Target, the bacillithiol system redox-active protein YtxJ from Sporosarcina: MQELHTIEDWNRVVEQSNHHDPVLVIKHSTTCPISAAGYREFQSFETKIPKYCVIVQTSKDVSRKIDEDTGVKHESPQAILMKNGEVVWHAAHYDIQQSNLKKAVSAI

Starting binder, a nanobody (VHH) numbered sequentially along the chain: QVQLVESGGGLVQAEGSLRLSCLVSGDLSSFYTLGWYRQAPGKQREFVARINTRDYTNYADSVRGRFTISKDNSKKTLYLQMGSLQPEDTAVYYCRLSGLTEYWGQGTQVTVSS

All structures and effects on binding described here are computational predictions rather than measurements.

## Step 1: CDR1 and CDR2

The binder's Ser30 is mutated to Asp, Thr53 to Leu and Arg54 to Lys. The sequence containing these mutations is predicted to bind far more tightly than the starting design.

The start has no reliable placement on the target, whereas the variant docks with Lys54 against target Gly71 and Leu53 grazing the same residue. Binder Asp30 makes no lasting contact. These modest contacts do not explain so large a gain, and no single mutation can be credited. All three are carried forward as the baseline.

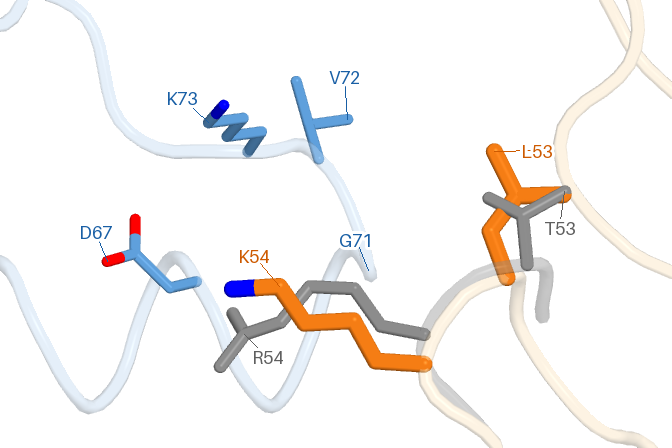
Arg54 to Lys and Thr53 to Leu near target Asp67, Gly71, Val72 and Lys73, with the old binder laid onto the new pose, old side chains in gray, new ones in orange and target residues in blue. Only one of the repeated predictions is pictured each time, with dashes for its possible hydrogen bonds; the text counts only contacts that most of the models share.

## Step 2: Position 32

For binder Tyr32 to Thr, in CDR1, predicted affinity shows a steep decline from the baseline.

The tyrosine lies against target Val72 and the strand from Val87 to His90, and hydrogen bonds to both the backbone and side chain of His90. With threonine, the binder has no dependable pose. This short side chain probably cannot cover the same surface or reach His90.

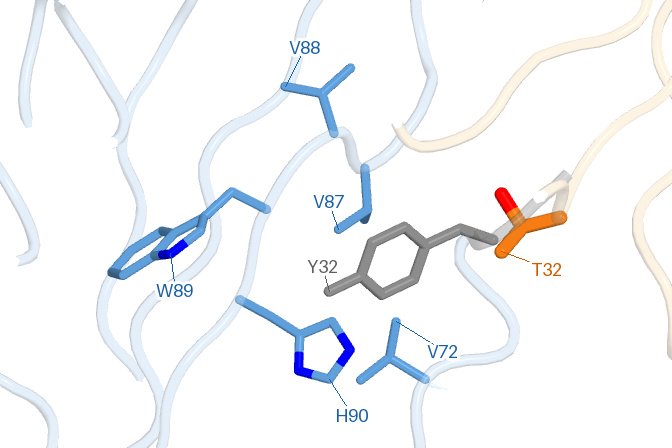
Tyr32 to Thr beside target Val72, Val87, Val88, Trp89 and His90.

## Step 3: Position 28

Against the target, the CDR1 variant Leu28 to Thr is predicted to perform better than the baseline.

Neither residue touches the target consistently, so the contacts leave the gain unexplained. Thr28 joins the baseline.

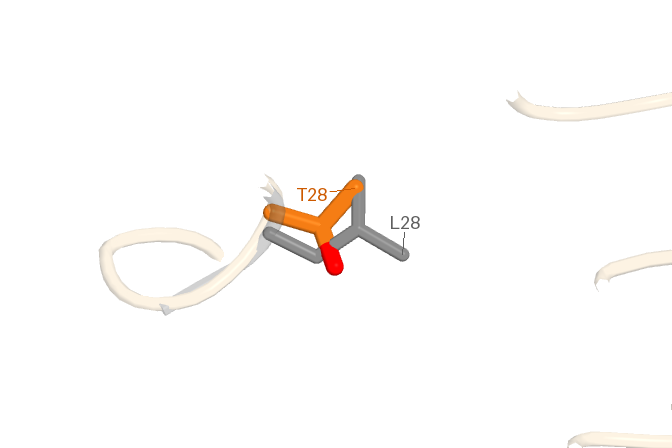
Leu28 to Thr, with no target residue close enough to draw.

## Step 4: Position 52

Binder Asn52 to Gly, in CDR2, amounts to a large predicted setback.

The asparagine hydrogen bonds to the backbone of target Glu68 and Asp69 and rests against Thr70 and Gly71, where a helix gives way to a loop. An amide suits the carbonyls typically exposed at a helix end. Glycine offers no such group, which may be why the variant has no settled placement.

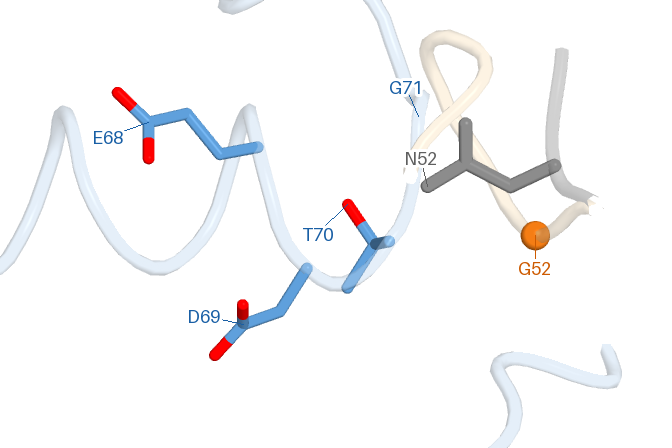
Asn52 to Gly, laid onto the earlier pose, with target Glu68, Asp69, Thr70 and Gly71.

## Step 5: Position 32

Tyr32 to Leu is expected to make the nanobody a far looser binder than the baseline.

No reliable pose remains. Leucine is hydrophobic, but lacks the flat ring that covers target Val72 and the neighbouring strand, and its side chain cannot hydrogen bond to His90. Hydrophobicity alone appears insufficient here.

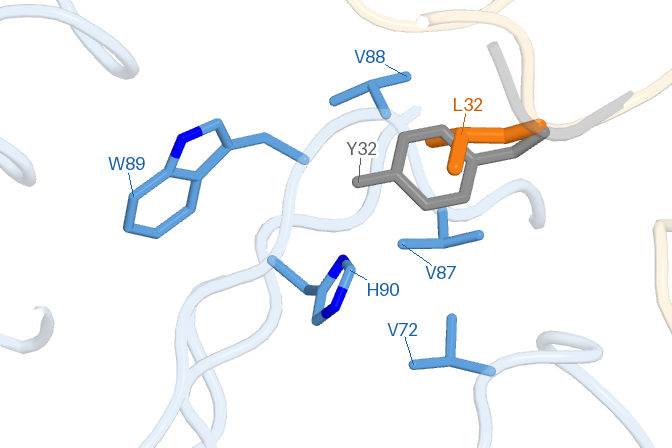
Tyr32 to Leu, laid onto the earlier pose, with target Val72 and Val87 through His90.

## Step 6: CDR2

Once Leu53 to Thr, Lys54 to Arg and Asn58 to Lys are introduced into the binder, the modelled interaction weakens sharply relative to the baseline.

The first two mutations restore starting residues. Thr53 loses leucine's light touch on target Gly71, Arg54 lies against Gly71 as lysine does, and position 58 has no stable contact in either form. Elsewhere, binder Tyr32 loses its contact with target Trp89 and its hydrogen bond to the His90 backbone, and binder Arg50 loses its hydrogen bond to the target Asn84 backbone. This suggests that the combination shifts how the binder sits.

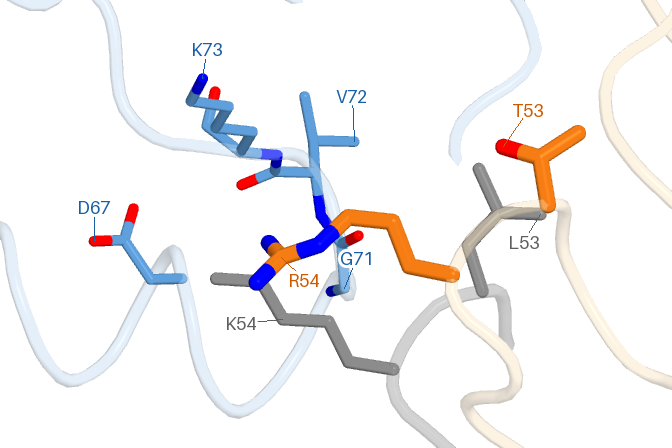
Lys54 to Arg and Leu53 to Thr near target Asp67, Gly71, Val72 and Lys73.

## Step 7: Position 99

The sequence containing Gly99 to Val, in CDR3, is predicted to bind far more loosely than the baseline.

The glycine only brushes target Val88, yet the valine variant cannot be placed with confidence. A branched side chain may crowd the target strand or distort the loop next to binder Leu100, whose backbone hydrogen bonds to that of Val88.

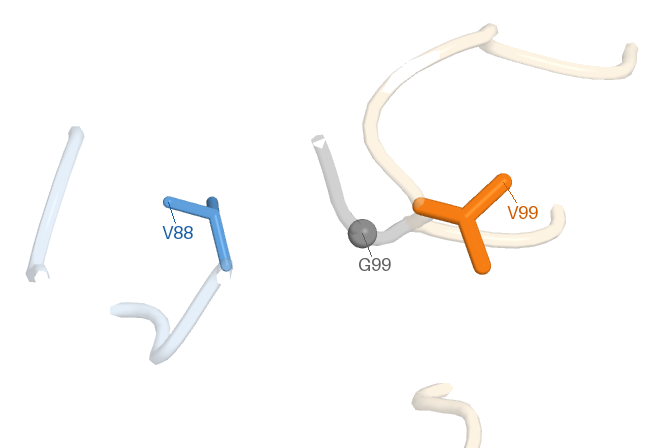
Gly99 to Val, laid onto the earlier pose, beside target Val88.

## Step 8: All three CDRs

For binder Thr33 to Asn, Tyr56 to Lys and Gly99 to Ile, computed affinity falls far below the baseline.

In the baseline, Thr33 rests on target Glu86, Tyr56 on target Glu68, and Gly99 skims target Val88. The variant has no convincing pose. Isoleucine may repeat the difficulty of valine at position 99, but the three effects cannot be separated.

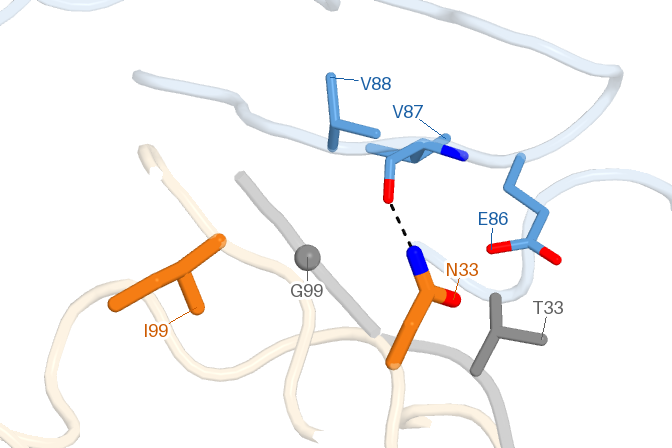
Thr33 to Asn and Gly99 to Ile near target Glu86, Val87 and Val88.

## Step 9: Position 96

The CDR3 variant Arg96 to Tyr performs far worse than the baseline in the prediction.

The arginine forms a salt bridge with target Glu86. Neutral tyrosine cannot replace that charge pairing, a plausible reason why the binder no longer docks reliably.

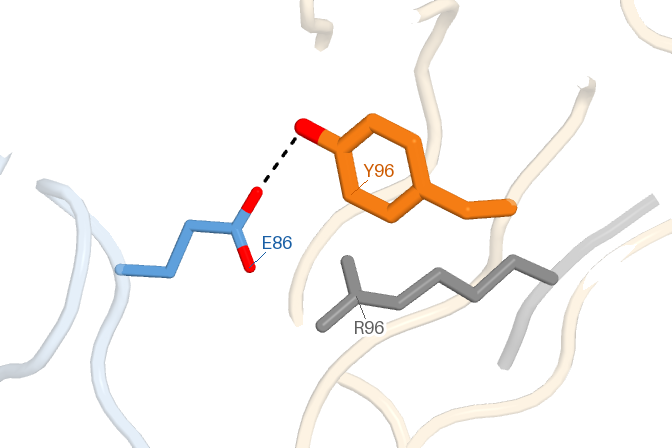
Arg96 to Tyr beside target Glu86.

## Step 10: Position 54

The computed result for binder Lys54 to His is a major setback.

The lysine lies against target Gly71, while histidine leaves the pose unresolved. A long, flexible, positive side chain may suit this spot, near acidic target Asp67 and Glu68, better than a shorter and mostly neutral ring.

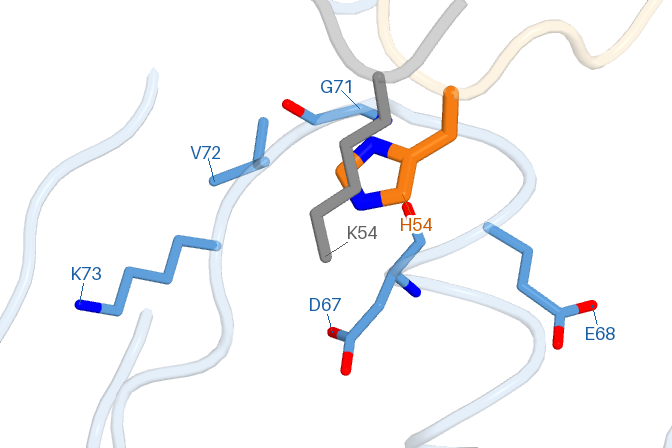
Lys54 to His near target Asp67, Glu68, Gly71, Val72 and Lys73.

## Step 11: CDR1 and CDR3

Tyr32 to His, Ser98 to Asn and Leu100 to Val are expected to make the nanobody a much looser binder than the baseline.

All three original residues engage the target: Tyr32 around His90, Ser98 through a hydrogen bond to Glu86, and Leu100 in a hydrophobic patch of Val88, Trp89, Ala104 and Ala107. The variant lacks a trustworthy pose. The smaller histidine and valine may fill their sites poorly, although neither is tested alone.

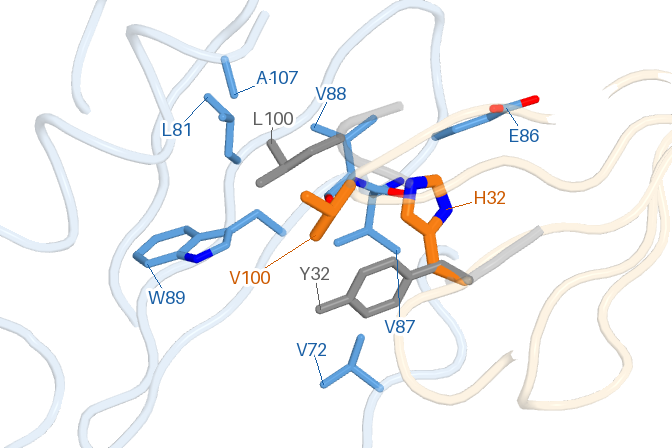
Tyr32 to His and Leu100 to Val, laid onto the earlier pose, with target residues including Val72, Val88, Trp89 and Ala107.

## Step 12: CDR2 and CDR3

Once Arg50 to Gly, Gly99 to Phe and Leu100 to Ile enter the binder, the predicted interaction becomes far weaker than the baseline's.

No dependable pose is found. The mutations remove the arginine that pairs with target Glu86 and bonds to the Asn84 backbone, add bulk beside target Val88, and reshape the side chain in the hydrophobic patch. Any of these could contribute.

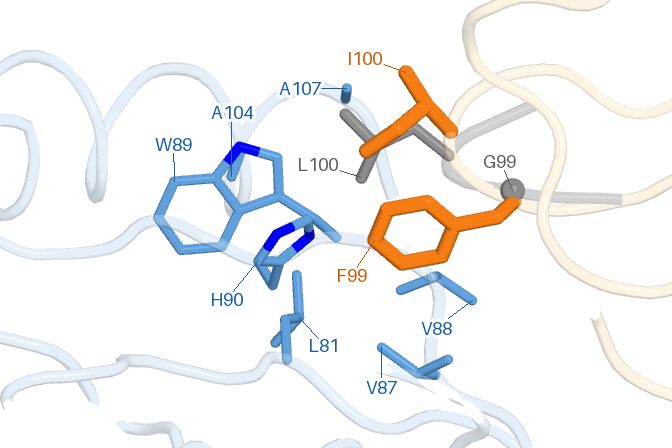
Leu100 to Ile and Gly99 to Phe, laid onto the earlier pose, with target residues including Val88, Trp89, Ala104 and Ala107.

## Step 13: CDR1 and CDR3

The binder sequence containing Phe31 to Leu, Leu34 to Ser and Thr101 to Val is predicted to bind more tightly than the baseline.

None of these positions holds a target contact before or after, so the gain is presumably indirect. Binder Arg50 loses its hydrogen bond to the target Asn84 backbone, which suggests that this bond is dispensable. All three mutations join the baseline.

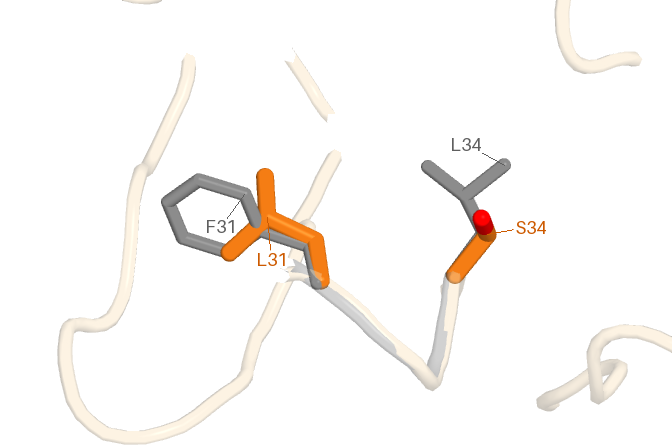
Phe31 to Leu and Leu34 to Ser, with no target residue near enough to show.

## Step 14: Position 32

For binder Tyr32 to Phe, predicted affinity declines steeply from the baseline.

Phenylalanine still contacts target Val87, Val88 and His90, but loses Val72, Trp89 and the hydrogen bonds to His90. Only the hydroxyl is removed, so that group probably both bonds to the target and holds the ring in position.

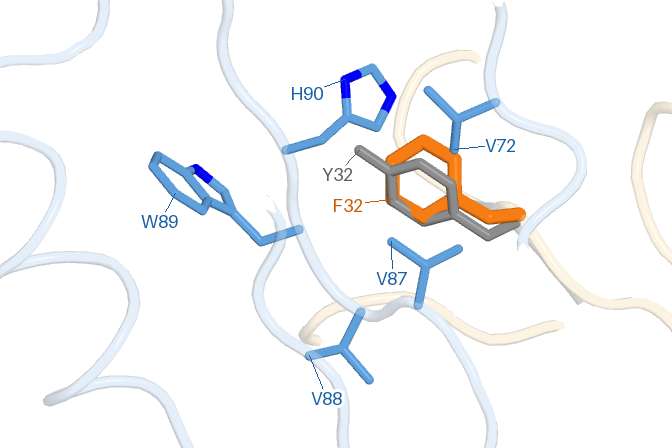
Tyr32 to Phe beside target Val72 and Val87 through His90.

## Step 15: CDR1 and CDR3

The binder variant with Tyr32 to Arg, Ser98 to Arg and Gly99 to Asn is computed to perform far worse than the baseline.

Its placement is uncertain. It gives up the tyrosine that bonds to target His90 and the serine that bonds to target Glu86. Arginine could in principle pair with Glu86, but larger residues at binder positions 98 and 99 may not fit against the strand.

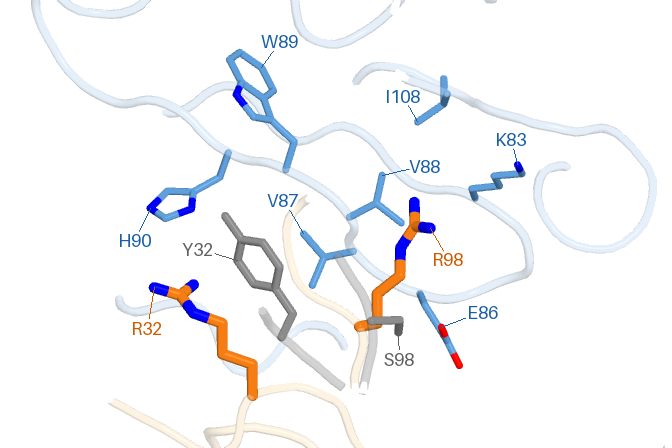
Tyr32 to Arg and Ser98 to Arg, laid onto the earlier pose, with target residues including Glu86 through His90.

## Step 16: CDR1 and CDR3

Together, binder Tyr32 to Phe, Arg96 to Phe and Ser98 to Asp are a severe predicted setback.

The variant has no reliable pose. Phe32 is already costly alone. In addition, Phe96 cannot form arginine's salt bridge to target Glu86, and Asp98 replaces a hydrogen bond partner of that glutamate with a charge likely to repel it.

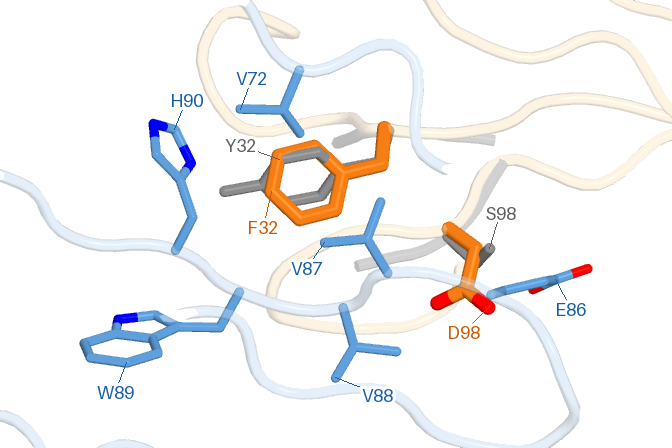
Tyr32 to Phe and Ser98 to Asp, laid onto the earlier pose, with target Val72 and Glu86 through His90.

## Step 17: Position 54

Lys54 to Arg is expected to leave the nanobody binding about as tightly as the baseline.

Both side chains rest against target Gly71, consistent with either long, positive residue serving here. This also suggests that the exchange at position 54 does not by itself drive the large changes in steps 1 and 6. The baseline keeps Lys54.

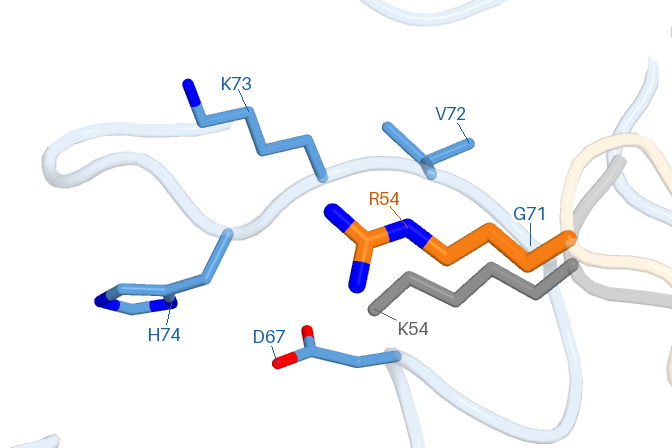
Lys54 to Arg near target Asp67, Gly71, Val72, Lys73 and His74.

## Final design and target preferences

The best design is the one from step 13, predicted to bind far better than the start. It carries Leu28 to Thr, Ser30 to Asp, Phe31 to Leu, Leu34 to Ser, Thr53 to Leu, Arg54 to Lys and Thr101 to Val.

Final sequence: QVQLVESGGGLVQAEGSLRLSCLVSGDTSDLYTSGWYRQAPGKQREFVARINLKDYTNYADSVRGRFTISKDNSKKTLYLQMGSLQPEDTAVYYCRLSGLVEYWGQGTQVTVSS

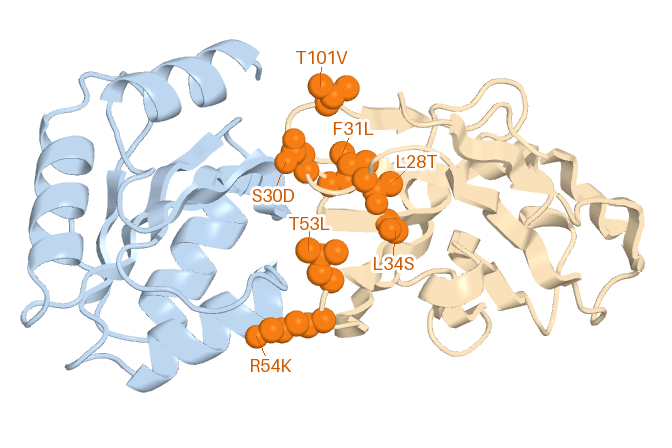
The final complex, with the target in pale blue, the binder in pale orange and side chains that differ from the start as orange spheres.

The predictions favor a binder that grips the target strand from Glu86 to His90 and the helix end from Glu68 to Gly71. On the strand, they favor tyrosine at binder position 32, with both ring and hydroxyl. Target Glu86 is met by positive charges from binder Arg50 and Arg96, a hydrogen bond from Ser98 and contact from Thr33. Glycine at binder position 99 probably leaves room for Leu100 to pair with the backbone of target Val88 and cover the hydrophobic patch. At the helix end, the favored binder residues are Asn52, whose amide bonds to the target backbone, and lysine or arginine at position 54, with Tyr56 resting on target Glu68. Support is less direct for positions 33, 50, 56, 98 and 100, which change only in combinations.

The predictions disfavor replacing binder Tyr32, even with phenylalanine, removing the amide at 52 or the charge at 96, placing histidine at 54, and adding bulk at 99. The predicted gains all retain the central contact residues and come from changes at the edge of the interface or outside it.